A nanobody against the helical face of a STAS/SEC14 domain

A phenylalanine projects from one of the target's helices, with hydrophobic side chains beside it and several glutamates close by. The target is a STAS/SEC14 domain-containing protein from Comamonadaceae, possibly just one domain of it, and the binder is a nanobody. All structures here are models, so every effect on binding is a prediction, not a measurement.

Target sequence: MTFSTTIHRVTDRVEVRVAGPAAIRDFVDLIQAMAQETSYWSDTRLLVDLRRIEGRLSPEEQVFIGEMVAHSLSHLDKVASVVKAEEITRNSERAAQELGARLRVFDSEDEALEWLGSDSAIAGLYTRDSVKPPPV

Starting nanobody: QVQLVETGGGLVQAGGSLRLSCATSGFGSSFLFAGWYRQAPGKERELVASIFRIGITKYADSVKGRFTISRDNAKNTISLEMNSLKPDDTAVYYCNIIGGRGREPENWGQGTQVTVSS

Structure prediction before any mutation:
């Protein structure tokens, strides 16, 4: 089985769902792909669903991933990752936040989506069309 | 401040080999990733090889199997071994390093010229 990724863009966010065996290279590749995919979207928010991955990154690898997010995805407004409750750690979250990035890790997709939409007056007014915001 | 010094370039015939070296100051042994880039006249600088702190390496398709990036933590150097060189590899080669804690070189180094004759 190989690492697989599904990317889905909605009005104000990109949703990435991953499954299968995952090693640090797969996460590095994903972060670089997301940086490229979102390079011209200044207000985009990112949801990454990690609940279906198999395997576990070491604490040092988790810190490294947090640093990668901070350097490569700093143009994004918010990045939320969703993990299984028994797998939650704060290593990547802390590393990214120490470098000024808005990364949070959740064990609930609903809580992640609530945080991603926390300027909710605007989000509550949208009909969730697939229309992309105009570029700057 | 981080300063970068590239060495090892020169004139070489097609099929030949060179080893480039990048000496760093200001970072000690820590970085997020480092890369070798090249720029031919009139072209944009392109990344040809990278190495991450965790040991992952990546290469541009045009150099895969011919170039090898490596790091010597004791000497604070990043090296690029270039084999089976082609005239299309002719360029000024630069290194760049992204360090942890958001410290990065503000300026590129002078680079080192690699010229591959047919």
């Amino acid at each position: 089985m190989t690492f697989s990724t599904t990317i889905h863009r909605v009005t104000d966010r990109v949703e990435v769902r991953v499954a299968g065996p995952a090693a640090i290279r797969d996460f590095v590749d994903l972060i670089q792909a997301m940086a490229q995919e979102t390079s011209y979207w200044s207000d985009t928010r990112l949801l990454v669903d990690l609940r279906r991955i198999e395997g576990r990154l070491s604490p040092e690898e988790q810190v490294f991933i947090g640093e990668m997010v901070a350097h490569s995805l700093s143009h994004l407004d918010k990045v939320a990752s969703v993990v299984k409750a028994e797998e939650i750690t704060r290593n990547s979250e802390r590393a990214a936040q120490e470098l000024g990035a808005r990364l949070r890790v959740f064990d609930s997709e609903d809580e992640a989506l609530e945080w991603l939409g926390s300027d909710s007056a605007i989000a509550g007014l949208y009909t969730r069309d697939s229309v992309k915001p105009p570029p700057v | 401040q981080v300063q970068l010094v590239e060495t090892g370039g020169g004139l070489v015939q097609a099929g030949g080999s060179l080893r480039l070296s990048c000496a760093t100051s200001g970072f000690g042994s820590s970085f997020l990733f480092a890369g070798w880039y090249r720029q031919a006249p009139g072209k944009e600088r392109e990344l040809v090889a990278s190495i991450f702190r965790i040991g992952i390496t990546k290469y541009a398709d045009s150099v895969k199997g011919r170039f090898t990036i490596s790091r010597d933590n004791a000497k604070n150097t990043i090296s690029l071994e270039m084999n089976s060189l082609k005239p299309d590899d002719t360029a000024v080669y630069y290194c760049n390093i992204i360090g942890g804690r958001g410290r990065e070189p503000e300026n590129w180094g002078q680079g080192t010229q690699v010229t591959v004759s047919s």

Residues are numbered sequentially along each chain, without an antibody numbering scheme. That phenylalanine is the target's F64, and the nanobody meets it with L32 from CDR1 and F52, R53 and I54 from CDR2. The rest of the CDR2 contacts run along the target's I24 to Q32, while CDR3 reaches its H71 and E98. Each step alters the baseline, meaning the best design so far, and is judged against it.

The first step is F52Y, at a CDR2 position whose ring lies against the target's V28, F64 and M68. The variant is predicted to bind more tightly and becomes the baseline. Tyrosine keeps that packing and adds a hydrogen bond to the target's Q32, so its hydroxyl probably helps by finding a polar partner at the rim of the hydrophobic patch.

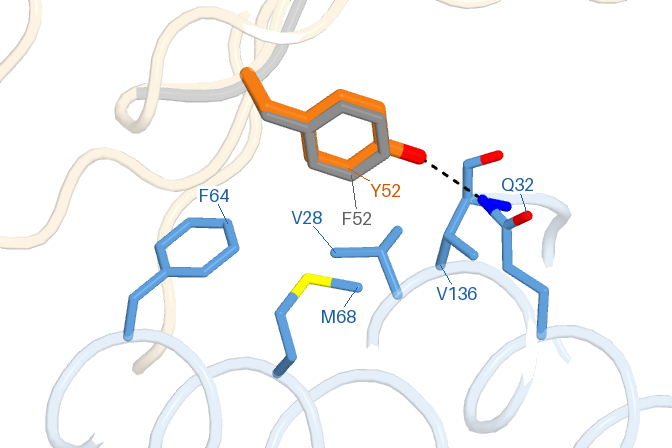
F52Y beside the target's V28, Q32, F64 and M68, with the old side chain in gray, the new one in orange and target residues in blue. Dashes in these pictures mark polar contacts in a single prediction; the text follows the consensus of the predictions, so the two can differ.

Step two pairs I54F in CDR2 with G102D in CDR3. I54 rests on the target's I24, E60, E61 and F64, whereas G102 has no lasting contact. The modelled interface improves, and both changes are kept. F54 touches the same residues, plausibly covering them more fully. The backbone of D102 hydrogen-bonds to the target's H71, and the nanobody's R103 gains a bond to the target backbone at A70. Either change could account for the gain.

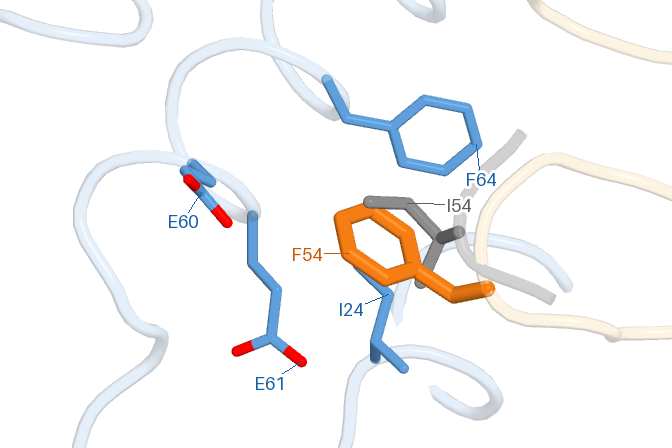
I54F with the target's I24, E60, E61 and F64.

Next comes R53M, replacing a CDR2 arginine that lies along the target's F64 and forms a salt bridge with E67. This variant is expected to be a much weaker binder, and it has no reliable placement on the target. Methionine offers a long, flexible side chain without the charge, which suggests that the salt bridge matters.

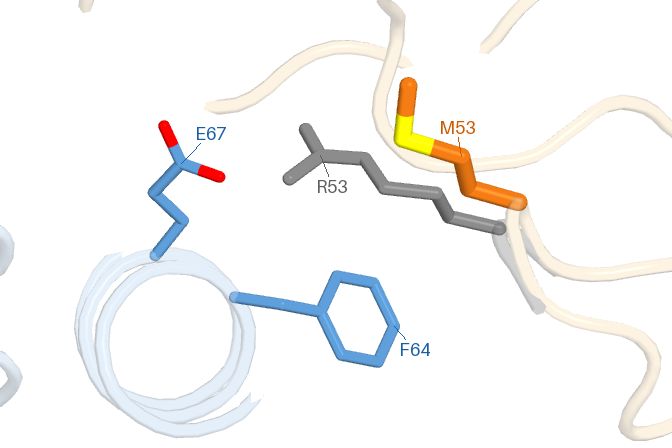
R53M, laid onto the earlier design's pose, with the target's F64 and E67.

Step four makes two CDR2 changes, Y52D and I56Y. Y52 contacts the target's V28, F64, M68 and Q32, and I56 sits against I24 and R25. Together they are expected to reduce affinity, so the baseline stands. Y56 keeps the isoleucine's partners, but D52 retains only F64. A short, charged side chain in a hydrophobic patch is the likelier culprit, though it is not tested alone.

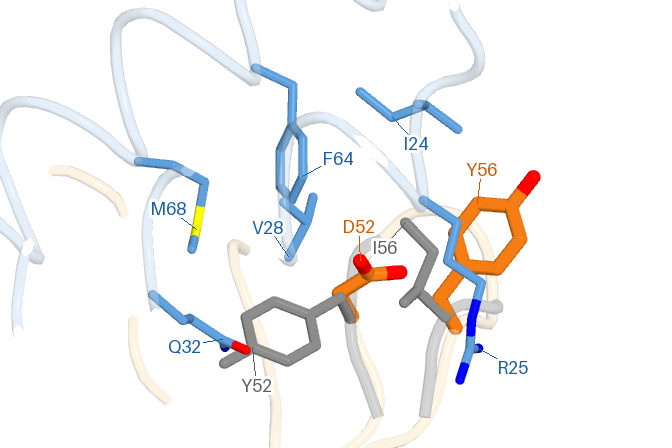
Y52D and I56Y with the target's I24, R25, V28, Q32, F64 and M68.

In step five, F54G accompanies R103A. The F54 ring covers the target's I24, E60, E61 and F64, and R103 bonds to the backbone of A70. The design is predicted to bind far more weakly, with no dependable binding geometry. Stripping both side chains presumably removes support from CDR2 and CDR3 at once, and their shares cannot be separated.

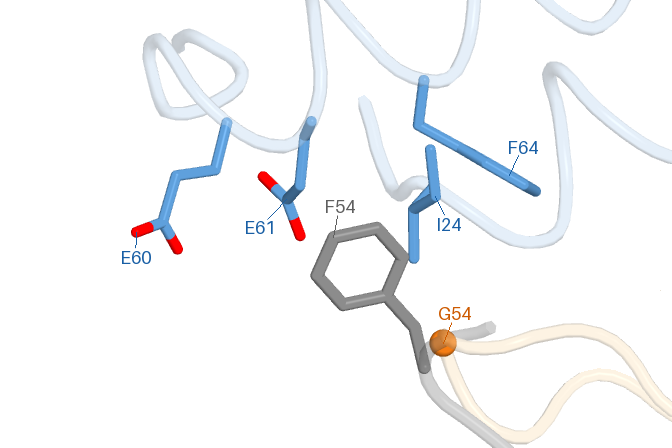
F54G, superposed on the earlier design's pose, with the target's I24, E60, E61 and F64.

Step six introduces R53H and R103H, exchanging the arginine that contacts the target's F64 and E67 and the one that reaches A70. The modelled interface deteriorates sharply, leaving the nanobody's position uncertain. Histidine is shorter and mostly neutral, so it probably cannot replace the salt bridge, although the change at 103 may contribute too.

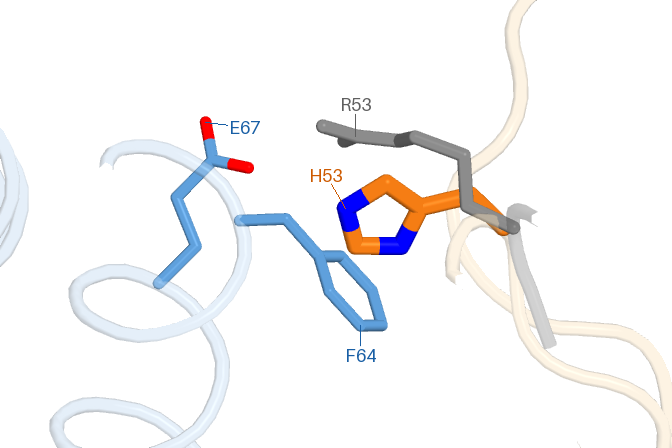
R53H, laid onto the earlier design's pose, beside the target's F64 and E67.

R53W then puts a large aromatic ring where arginine meets the target's F64 and E67. A much weaker binder is expected, again without a trustworthy pose. Tryptophan could in principle pack on a phenylalanine, but it has no charge to offer a glutamate. All three replacements at 53 point to a need for arginine's combination of reach and positive charge.

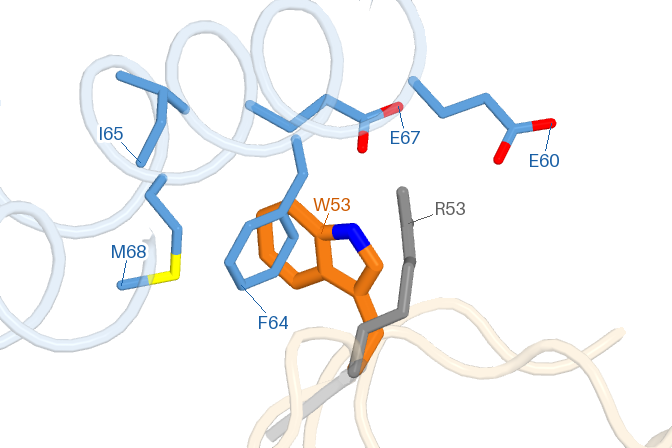
R53W, placed on the earlier design's pose, with the target's E60, F64, I65, E67 and M68.

Step eight, F54H, swaps the ring that lies on the target's I24, E60, E61 and F64 for an imidazole. This is expected to reduce affinity greatly, and the model cannot settle on a binding mode. Despite the neighbouring glutamates, the position seems to need nonpolar surface, which the smaller, polar histidine supplies poorly.

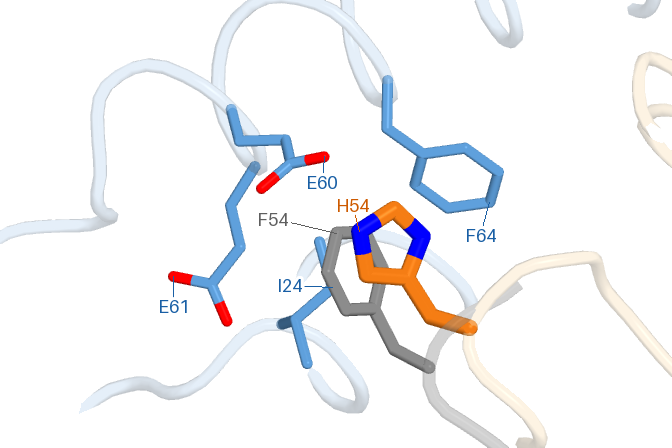
F54H with the target's I24, E60, E61 and F64.

Step nine combines K58N in CDR2 with E106N in CDR3. K58 forms a salt bridge with the target's D29 and leans on Q32, while E106 has no persistent contact. The pair is expected to enhance affinity and joins the baseline. N58 trades the salt bridge for hydrogen bonds to R25 and Q32, and N106 stays clear of the target. In CDR3, the backbones of G99 and G100 now bond to the target's H71, and R103 switches from the backbone of A70 to that of E98. The gain may come from the new amide at 58, the altered loop contacts, or both.

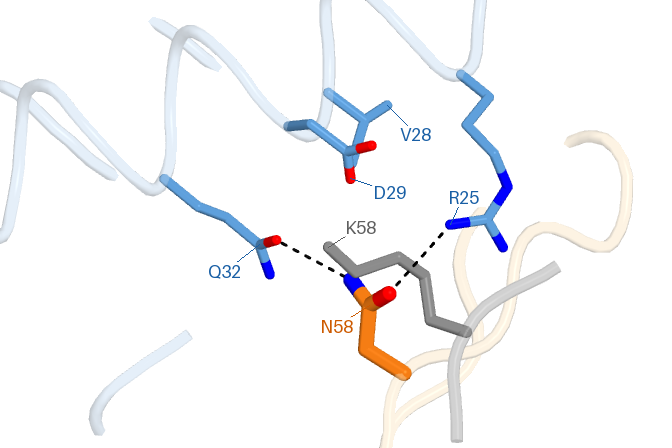
K58N with the target's R25, V28, D29 and Q32.

Step ten changes CDR3 with R101I and P105W. In the baseline, R101 only grazes the target's E67 and L99, and P105 makes no regular contact. The resulting nanobody is predicted to bind more weakly and is set aside. I101 packs against E67, A95 and E98 and bonds to E67 through its backbone, while W105 finds no steady partner. However, G99, G100 and D102 all lose their bonds to the target's H71, which may outweigh the new packing.

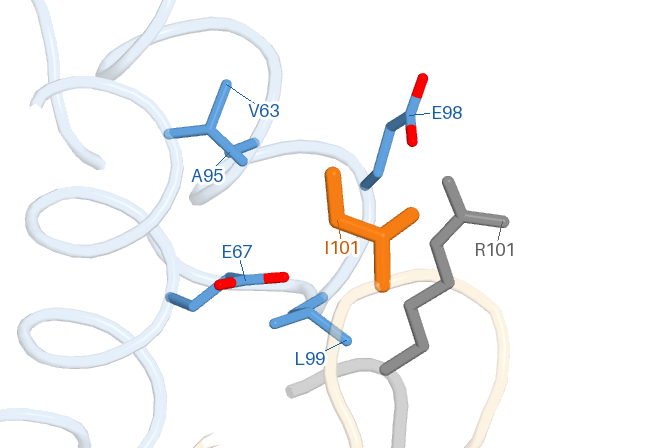
R101I with the target's V63, E67, A95, E98 and L99.

F54A follows, trimming to a methyl group the side chain that now contacts the target's E60, E61 and F64. The modelled interface deteriorates severely, and no convincing pose emerges. Alanine is nonpolar but probably too small to fill the space that isoleucine or phenylalanine occupies.

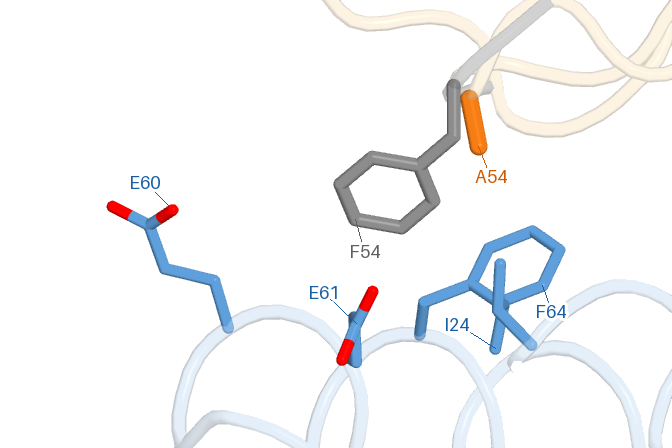
F54A, laid onto the earlier design's pose, with the target's I24, E60, E61 and F64.

Step twelve brings R103F and P105I into CDR3. R103 bonds to the target backbone at E98 and rests on L99, whereas P105 has no stable partner. Binding is predicted to be far weaker. F103 keeps the L99 contact without the hydrogen bond, and I105 remains off the target. The bonds from G99 and G100 to the target's H71 disappear, as does the one from Y52 to Q32, so the disturbance appears to spread beyond the loop. Either substitution could be responsible.

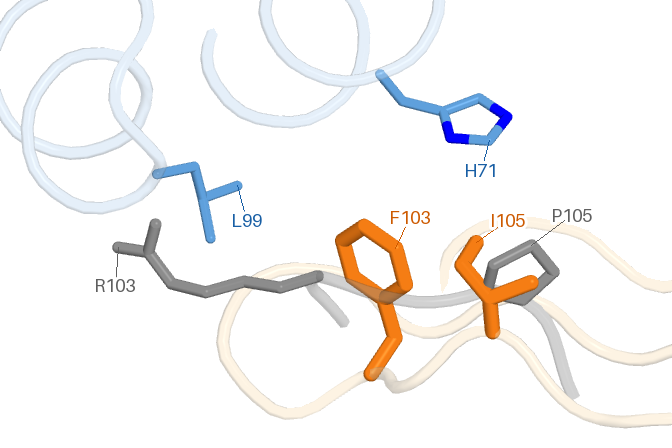
R103F and P105I, with the old binder laid onto the new pose, near the target's H71 and L99.

Step thirteen is G99A with R103Y. G99 bonds through its backbone to the target's H71, and R103 engages E98 and L99. This design is expected to be a weaker binder than the baseline. Y103 lies against H71 instead, while A99, G100 and D102 no longer bond to it. The loop may need glycine's flexibility at 99, arginine's hold at 103, or both.

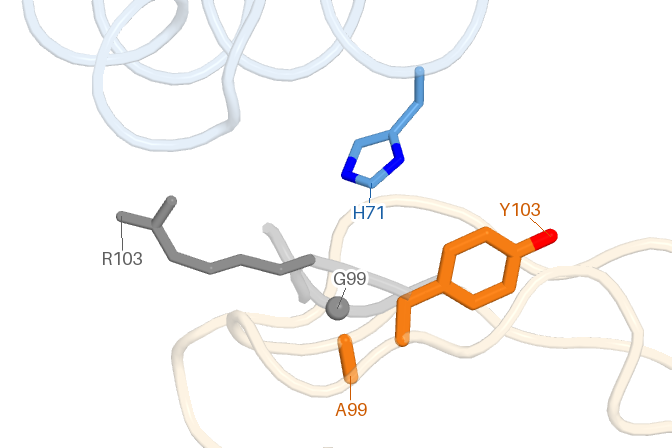
R103Y and G99A, with the old binder superposed on the new pose, near the target's H71.

Step fourteen, L32T, alters the CDR1 leucine that packs against the target's F64 and H71. The change is expected to reduce affinity and is not kept. Threonine touches both residues and adds a hydrogen bond to E67, but the nanobody's G100 loses its bond to H71. The larger, nonpolar leucine likely fits this spot better and may help support CDR3.

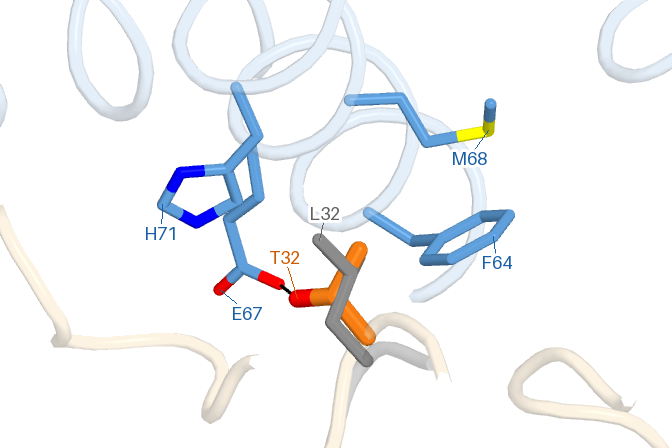
L32T with the target's F64, E67, M68 and H71.

In step fifteen, F54W enlarges the ring that sits on the target's E60, E61 and F64. The variant is predicted to bind much more weakly, and its placement is unreliable. With no pose to inspect, crowding by the indole is only a guess, but it fits a position that takes a nonpolar side chain of intermediate size.

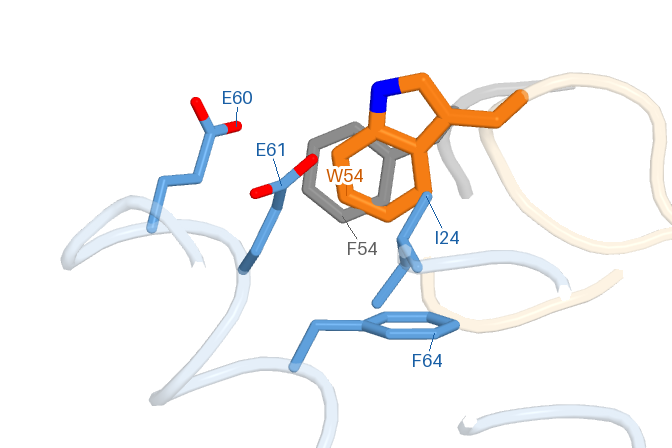
F54W with the target's I24, E60, E61 and F64.

The best design overall is the one from step nine, carrying F52Y, I54F, K58N, G102D and E106N. It is predicted to bind far more tightly than the starting nanobody, and its interface is modelled with confidence.

Final nanobody: QVQLVETGGGLVQAGGSLRLSCATSGFGSSFLFAGWYRQAPGKERELVASIYRFGITNYADSVKGRFTISRDNAKNTISLEMNSLKPDDTAVYYCNIIGGRDREPNNWGQGTQVTVSS

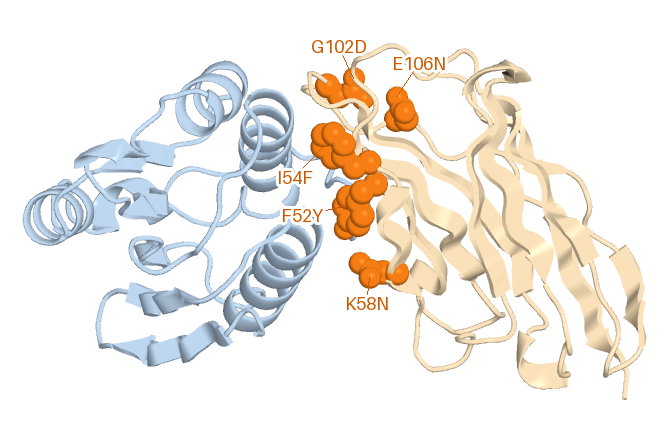
The whole final complex, with the target in pale blue, the binder in pale orange and side chains that differ from the start as orange spheres.

The predictions favor a binder that surrounds the target's F64 with well-fitted side chains: leucine at 32, tyrosine at 52 to reach Q32 as well, arginine at 53 to pair with E67, and phenylalanine at 54. Along the neighbouring helix, the binder's I56 supplies hydrophobic packing, while the T57 backbone and N58 supply hydrogen bonds. In CDR3, the favored arrangement packs I98 against the target's H71, presents the backbones of G99, G100 and D102 to it, and holds R103 against E98 and L99, though the evidence for this loop comes from paired changes. The models argue against removing the charge at 53, placing a tiny, polar or oversized residue at 54, making 32 small and polar, and probably putting an acid at 52. They also disfavor new contacts that come at the cost of the loop's hydrogen bonds to H71.